Student: Here is the target, alpha-ribazole phosphatase from Porphyromonas: MNILAIRHTSVNVPSGVCYGHLDVGISDKFDEEAEAVRRLLPDDVGIYKAISSPSSRCTALASRLGLLFSTDSRLMELNFGAWEGKTWNSIYETKEGKEWFRDYENTICPSGESFSQLRDRVEEVINHYLKEGVKQLLIVAHGGTLRSLFLICSICETAQEAFAKDVPYGGVFYLTYPA

And here is the starting minibinder: MIEELIKEIAKSYDDKELMEKILKEYEKKVEEKDDSDAYLAYIIIKNYVENNQKSFFIRMGKKFQ

Here is the predicted structure of the unmutated complex.
Amino acid sequence: MNILAIRHTSVNVPSGVCYGHLDVGISDKFDEEAEAVRRLLPDDVGIYKAISSPSSRCTALASRLGLLFSTDSRLMELNFGAWEGKTWNSIYETKEGKEWFRDYENTICPSGESFSQLRDRVEEVINHYLKEGVKQLLIVAHGGTLRSLFLICSICETAQEAFAKDVPYGGVFYLTYPA
Amino acid sequence: MIEELIKEIAKSYDDKELMEKILKEYEKKVEEKDDSDAYLAYIIIKNYVENNQKSFFIRMGKKFQ
């Protein structure tokens, strides 16, 4: 199965603010960034089965691209739980934050989830469409979701490698599953 | 950006003064980029430097060559 994975466009909150399940809005660069994404899509994008995270920053992009898509909540960004809306600097200064930064793959965010739990729910989605016989799957989602796909598709071997990989706003990635 | 930061730290790991300069330079770049994922990745890398995670930088520096 070929996977075309897209990270949503820029958002209207500062980069130092933690958000995942928090439904932050798009920035005033949306039309420019969405047009840049459109130019990276294949001419035959219409052959893709399109799915999106239900977060408004993802569905706005999917709609702007003219996709016929469904939503799946298992594509949502990591649930940062009690950290949502706080600054990363303030989180880093806490005992719980330091623990997460040491082992973010397995550490559950307070009232949230771990990256391994996110990976498991994304893998469920990918396996579902593989079993349905889908040949081309298009996903509009988030940085954490895309990094889980890099592990699932064997682009990255470790969570550390996946987090080190550059995933820009409006980034478009061509993946194969199984690898 | 983050891959380049890792490569620069890997080359400079034994030079504490240079490593601090690289971290300051990239802190400014990350703030200017205004990308939440880049900001988070920078903090993760800074944490690895502060906790002497040398093996990570050796592995990843080779991978990004």
């Amino acid at each position: 199965m070929n996977i075309l994975a897209i990270r949503h466009t820029s958002v209207n909150v500062p980069s130092g603010v933690c958000y995942g399940h928090l439904d932050v809005g798009i920035s005033d660069k949306f039309d420019e960034e969405a047009e840049a994404v459109r130019r990276l899509l294949p001419d035959d994008v219409g052959i893709y089965k399109a799915i999106s995270s239900p977060s408004s920053r993802c569905t706005a992009l999917a709609s702007r691209l003219g996709l016929l898509f469904s939503t799946d909540s298992r594509l949502m960004e990591l649930n940062f739980g009690a950290w949502e809306g706080k600054t990363w600097n303030s989180i880093y200064e806490t005992k719980e934050g330091k623990e997460w930064f040491r082992d973010y793959e397995n550490t559950i965010c307070p009232s949230g989830e771990s990256f391994s739990q996110l990976r498991d729910r994304v893998e469920e989605v990918i396996n579902h469409y593989l079993k349905e016989g889908v040949k081309q799957l298009l996903i509009v989602a988030h940085g954490g979701t895309l990094r889980s796909l890099f592990l699932i598709c064997s682009i990255c071997e470790t969570a550390q490698e996946a987090f080190a990989k550059d995933v820009p706003y409006g980034g478009v990635f061509y993946l194969t599953y199984p690898a | 950006m983050i891959e380049e930061l890792i490569k620069e730290i890997a080359k400079s790991y034994d030079d504490k003064e240079l490593m601090e300069k690289i971290l300051k330079e990239y802190e400014k770049k990350v703030e200017e980029k205004d990308d939440s994922d880049a900001y988070l990745a920078y903090i993760i890398i800074k944490n690895y430097v502060e906790n002497n995670q040398k093996s990570f930088f050796i592995r990843m520096g080779k991978k990004f060559q």

Where do they meet?

Tutor: Binder helix 3 lies along the target's aromatic Trp88, Tyr92, Trp100, Phe101, Tyr104 and Phe163, starting near target Arg7 and Arg147. Binder helices 1 and 4 reach the target's stretch from Glu157 to Asp166. Every structure and binding effect we discuss is computed, not measured.

Student: What do the binder mutations Glu3→Val and Lys63→Tyr do? Glu3 sits near the like-charged target Asp166, and Lys63 forms salt bridges with target Glu157 and Glu161.

Tutor: They are predicted to destabilize the complex severely. No reliable pose emerges; losing those salt bridges may contribute.

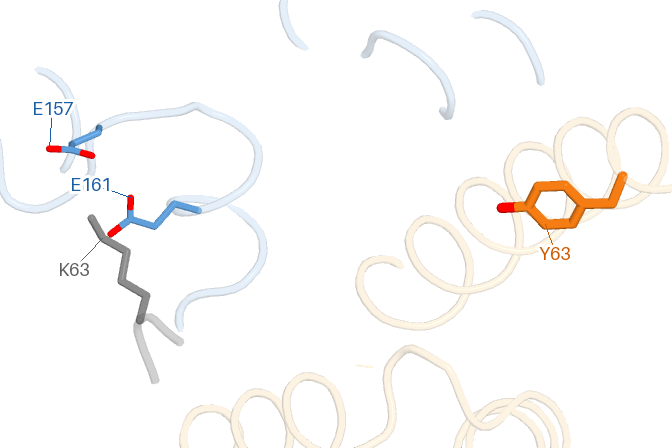
Lys63→Tyr overlaid on the earlier pose by target Glu157 and Glu161, with old side chain gray, new orange and target blue. Only one of the repeated predictions is pictured each time, with dashes for its possible hydrogen bonds; the discussion ignores those that don't recur across predictions.

Student: And Leu5→Phe with Asp35→Asn? Leu5 makes no lasting target contact; Asp35, in a loop, pairs with target Arg7 and rests against Tyr169.

Tutor: Predicted binding weakens sharply. Phe5 stays off the target, while Asn35 keeps Tyr169 but loses the salt bridge, suggesting the charge matters.

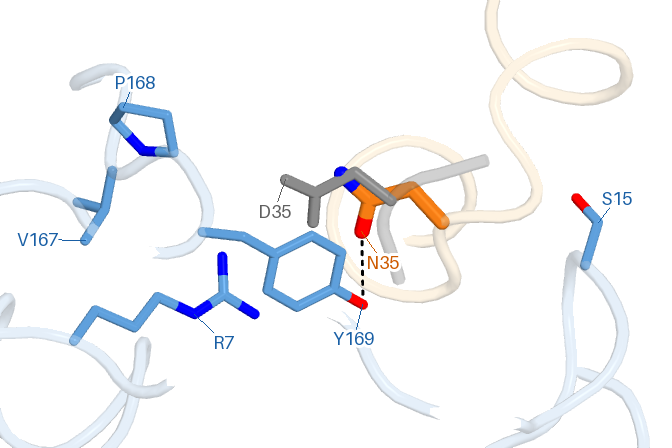
Asp35→Asn near target Arg7 and Tyr169.

Student: What about Asp35→Ile, plus Phe56→Arg in helix 4, where Phe56 leans on target Gln160?

Tutor: This is predicted to impair binding greatly. The binder sits differently, with Ile35 off the target and Arg56 against target Phe101. Again the charge at 35 is gone, though either mutation could be responsible.

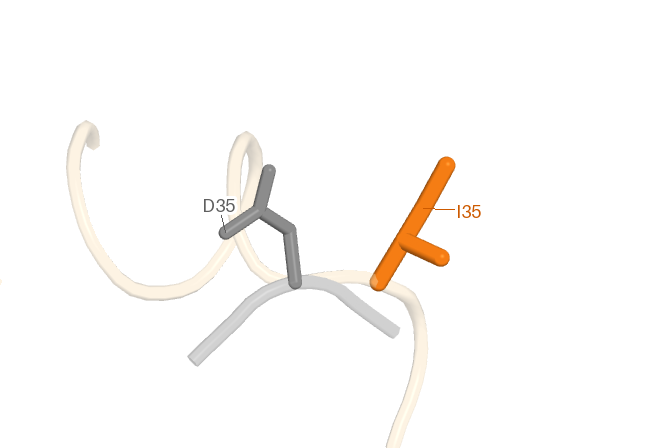
Asp35→Ile, with the old binder overlaid on the new pose.

Student: In helix 3, Ile43 touches target Tyr92 and Phe101, and Tyr48 hydrogen-bonds to target Tyr104 and Gln160. How do Ile43→Tyr and Tyr48→Phe fare?

Tutor: Predicted binding hardly changes. Tyr43 adds target Trp88 and a hydrogen bond to Asn89, while Phe48 loses its hydrogen bonds. Gains and losses may cancel.

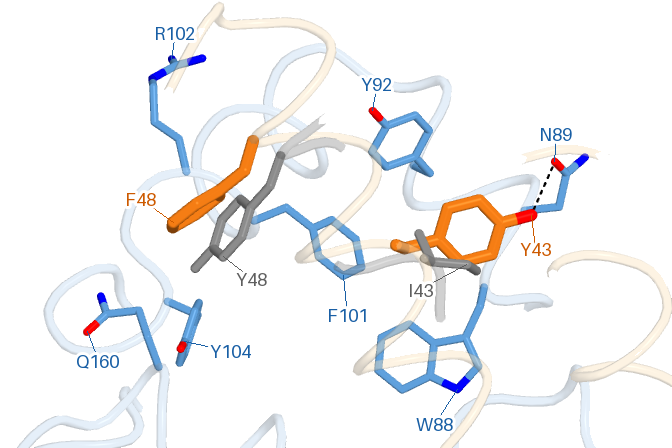
Ile43→Tyr and Tyr48→Phe among target Trp88, Asn89, Tyr92, Tyr104 and Gln160.

Student: Asp37→Gln and Glu50→Pro? Asp37 bridges target Arg7 and Arg147, close to Glu77, and Glu50 hydrogen-bonds to target Tyr92.

Tutor: The pair is predicted to destabilize the complex badly, leaving no dependable pose. Charge is lost, and proline may also distort helix 3.

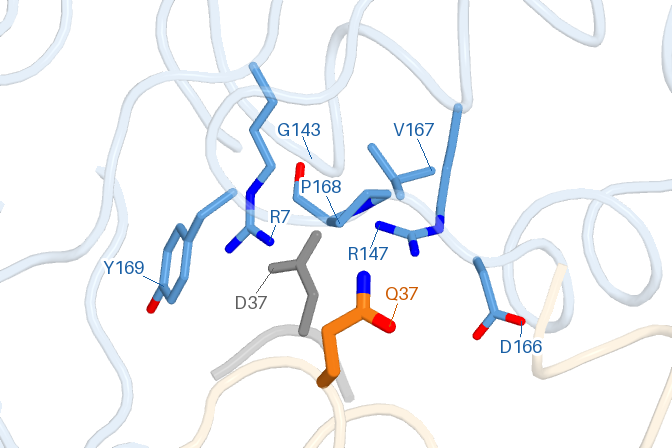
Asp37→Gln overlaid on the earlier pose near target Arg7 and Arg147.

Student: Ile6 contacts target Ala164, and Ala41 grazes target Phe163. What about Ile6→Val with Ala41→Glu?

Tutor: Binding is predicted to be much weaker, and the binder's placement is uncertain. Glutamate may be too large and charged for the space beside that ring.

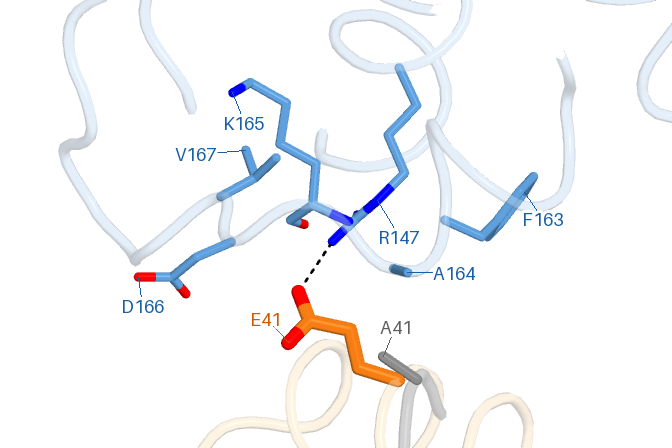
Ala41→Glu near target Phe163 and Ala164.

Student: Met1→Tyr and Tyr39→Phe? Met1's backbone hydrogen-bonds to target Asp166; Tyr39 lies against target Ser15, Gly16 and Trp88 and hydrogen-bonds to Asn89.

Tutor: They are predicted to impair binding. Tyr1 keeps the backbone bond, and Phe39 keeps its packing but cannot hydrogen-bond to Asn89. Which mutation is costly remains unclear.

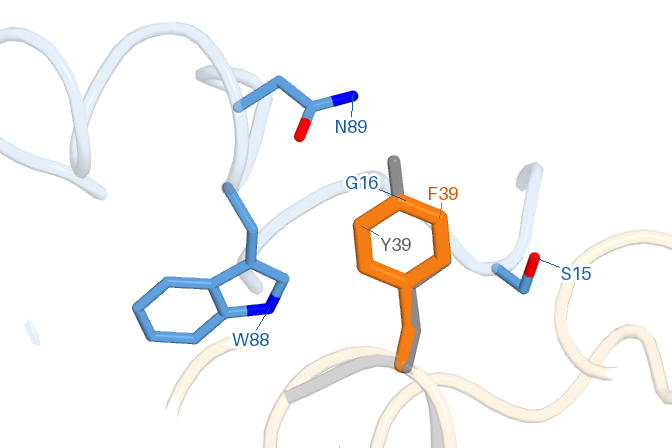
Tyr39→Phe beside target Trp88 and Asn89.

Student: And Ile2→Asp with Leu40→Phe? Ile2 touches target Ala164 and bonds through its backbone to Asp166. Leu40 nestles among target Trp88, Trp100 and Phe101.

Tutor: A large destabilization is predicted, with no trustworthy pose. Asp2 might repel target Asp166, and Phe40 might overfill the aromatic pocket.

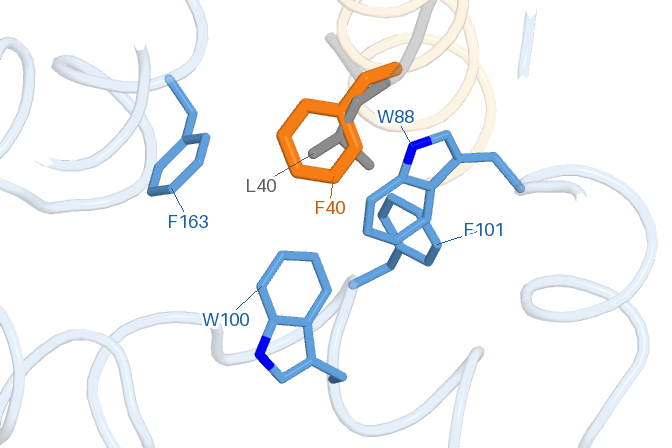
Leu40→Phe among target Trp88, Trp100, Phe101 and Phe163.

Student: What if Glu3, by target Asp166, and the salt-bridging Lys63 change through Glu3→Ala and Lys63→Gln?

Tutor: That is predicted to weaken binding. Both new residues only skim the target, and binder Tyr48 and Arg59 lose hydrogen bonds to target Gln160. The acidic patch probably prefers a positive charge at 63.

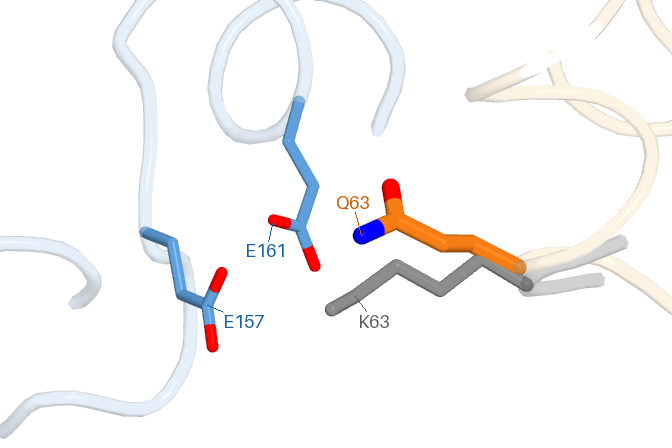
Lys63→Gln near target Glu157 and Glu161.

Student: How about Glu3→Gln, with Ile43→Leu at the spot against target Tyr92 and Phe101?

Tutor: Together they are predicted to improve binding, and this becomes the working design. Leu43 also reaches target Trp88, and Gln3 removes the like charge near Asp166. Either could help, although binder Asp37 loses its salt bridge to target Arg7.

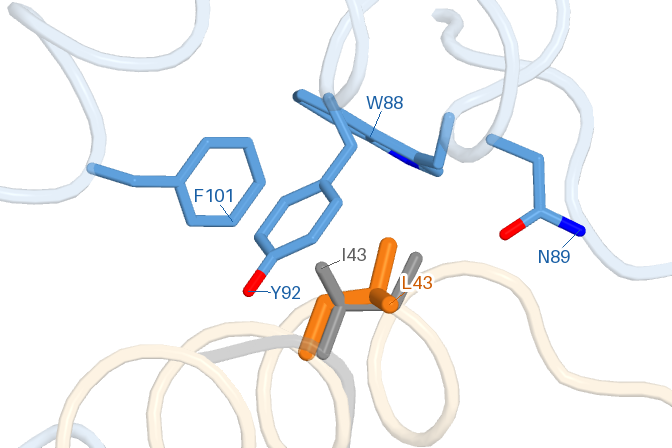
Ile43→Leu among target Trp88, Tyr92 and Phe101.

Student: From there, Gln3→Val and Ile44→Ala? Gln3 brushes target Ala164 and Lys165; Ile44 sits against target Phe101, Tyr104 and Phe163.

Tutor: The complex is predicted to be destabilized. Val3 remains peripheral, and Ala44 scarcely reaches the rings, probably leaving a hydrophobic gap.

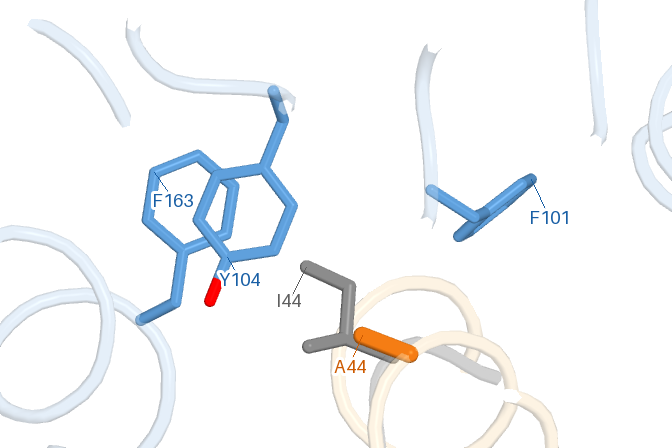
Ile44→Ala by target Phe101, Tyr104 and Phe163.

Student: Ser36 now hydrogen-bonds to target Val17's backbone and touches Tyr19, while Tyr39 still bonds to target Asn89. What about Ser36→Asn with Tyr39→Phe?

Tutor: Predicted binding stays about level. Asn36 bonds to the backbone of target Gly16 as well as Val17, and Phe39 keeps its packing. The tyrosine hydroxyl seems dispensable here, or its loss is offset.

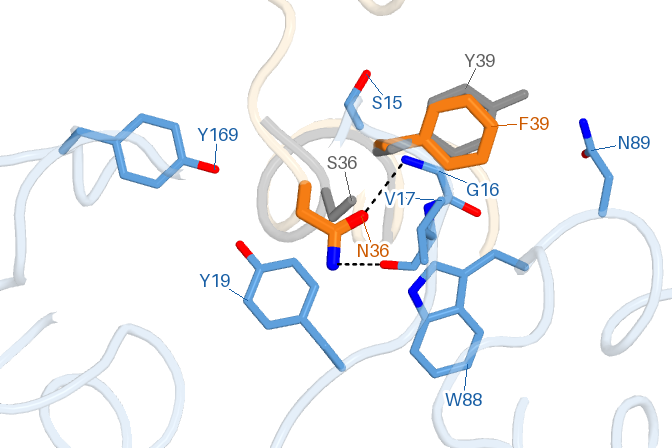
Ser36→Asn and Tyr39→Phe near target Gly16, Val17, Trp88 and Asn89.

Student: Glu25→Lys and Asp37→Asn? Glu25, in helix 2, is off the interface; Asp37 pairs with target Arg147, near Glu77.

Tutor: No real change in binding is predicted. Lys25 stays away, and Asn37 hydrogen-bonds to target Arg7. Relief from repulsion by Glu77 may balance the lost salt bridge.

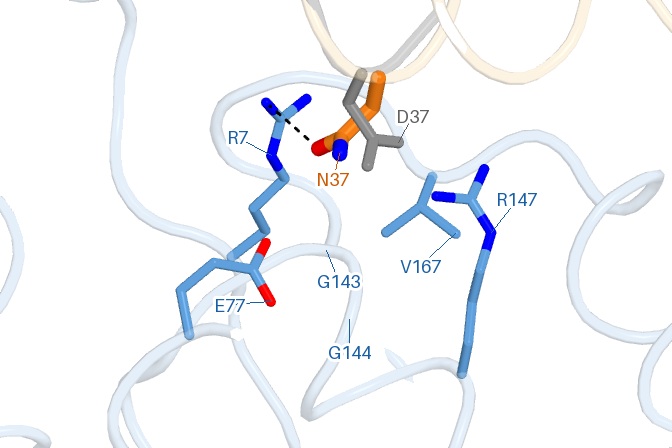
Asp37→Asn among target Arg7, Glu77 and Arg147.

Student: And Ser36→Glu, at the position by target Val17, with Phe64→Arg, where Phe64 just grazes target Ala164?

Tutor: These are predicted to impair binding. Glu36 gains a salt bridge with target Arg7 but loses the Val17 bond and approaches the acidic Glu77, perhaps a poor trade. Arg64 holds no lasting contact.

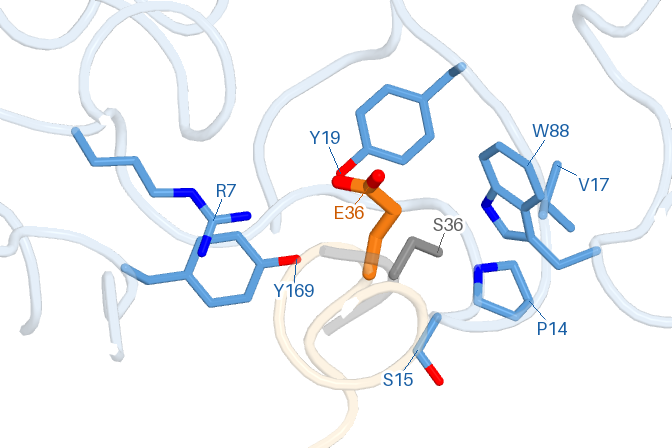
Ser36→Glu near target Arg7, Val17 and Tyr19.

Student: Arg59→His with Lys63→Tyr? Arg59 hydrogen-bonds to target Gln160, and Lys63 pairs with target Glu157 and Glu161.

Tutor: They are predicted to weaken binding drastically, and no convincing pose is found. Helix 4 loses positive charge facing an acidic surface, a plausible cause.

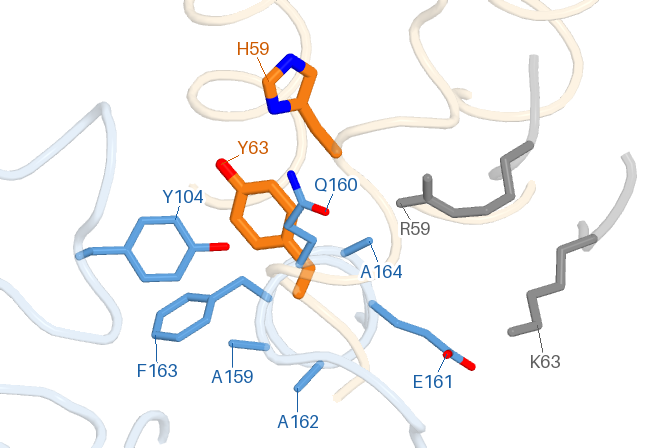
Arg59→His and Lys63→Tyr overlaid on the earlier pose near target Gln160 and Glu161.

Student: What about Ile2→Leu and Leu43→Asn? Ile2 meets target Ala164 and Asp166; Leu43 meets target Trp88, Tyr92 and Phe101.

Tutor: Predicted binding falls steeply. Leu2 loses the backbone bond to Asp166. Asn43 hydrogen-bonds to target Asn89 but gives up Trp88, and a small polar group probably suits these rings poorly.

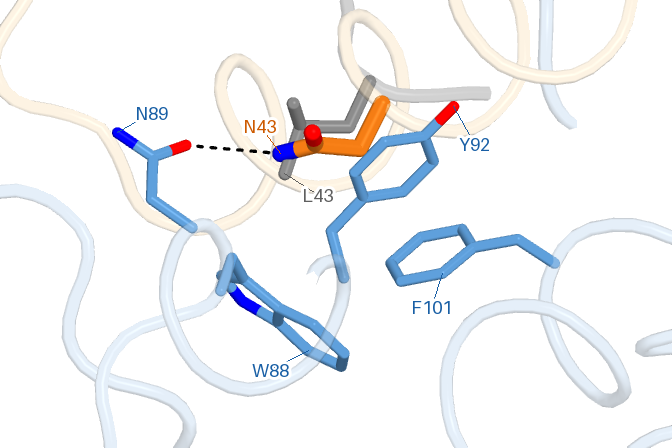
Leu43→Asn among target Trp88, Asn89, Tyr92 and Phe101.

Student: Asn47→Ile and Met60→His? Asn47 lies against target Tyr92 and Phe101, hydrogen-bonding to both, and Met60 rests on target Glu161.

Tutor: This design is predicted to destabilize the complex strongly. Both new residues keep their packing, but Ile47 makes neither hydrogen bond, so polarity may matter there.

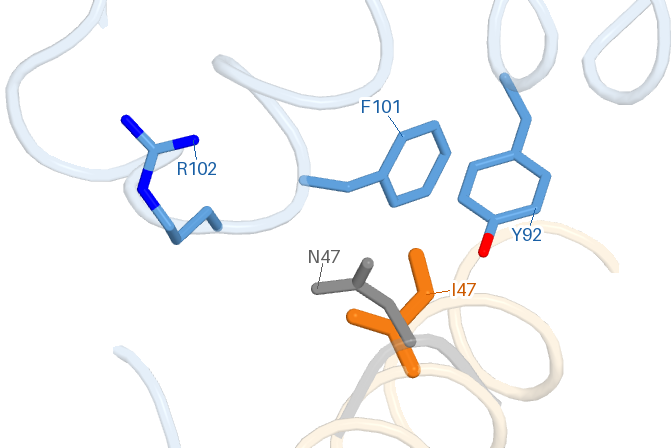
Asn47→Ile by target Tyr92 and Phe101.

Student: And Asp34→Gly with Ile45→Met? Asp34, in the loop, hydrogen-bonds to target Ser15's backbone and, through its own backbone, to Tyr169. Ile45, in helix 3, has no stable target contact.

Tutor: They are predicted to strengthen binding, giving a new working design. Gly34 keeps the Tyr169 bond, Met45 reaches target Phe163 and Ala164, and binder Leu40 now touches Phe163 too. Extra hydrophobic packing is a likely reason, though glycine's flexibility could contribute.

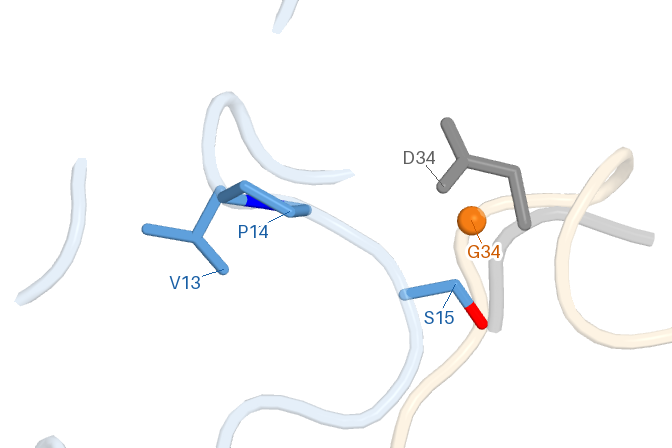
Asp34→Gly near target Pro14 and Ser15.

Student: Which design is best overall?

Tutor: That one, carrying Glu3→Gln, Asp34→Gly, Ile43→Leu and Ile45→Met. It is predicted to bind far better than the start, with a confidently modelled interface: MIQELIKEIAKSYDDKELMEKILKEYEKKVEEKGDSDAYLAYLIMKNYVENNQKSFFIRMGKKFQ

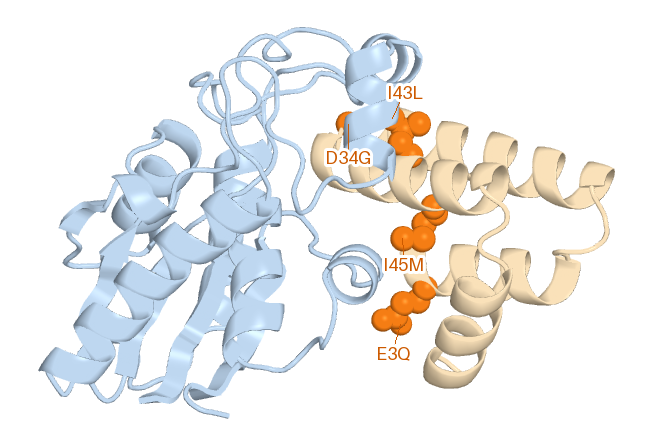
The final complex, with target pale blue, binder pale orange and changed side chains as orange spheres.

Student: So what does this target want from a binder?

Tutor: Mutations came in pairs, so individual roles are inferences. The predictions favor a hydrophobic face on helix 3, with binder Leu40, Leu43, Ile44 and Met45 fitted against the target's aromatic rings. Around it, they favor binder Asp35 opposite target Arg7, Lys63 opposite target Glu161, Ile2 by target Ala164 and Asp166, and a hydrogen-bonding Asn47. Binder positions 36 and 37 appear to accept asparagine, and 39 can take either tyrosine or phenylalanine in some settings.

The predictions argue against removing the charge at binder position 35 or 63, shrinking 44, or putting a small polar residue at 43. More tentatively, they disfavor extra bulk at 40, acids at 2, 36 or 41, and proline in helix 3.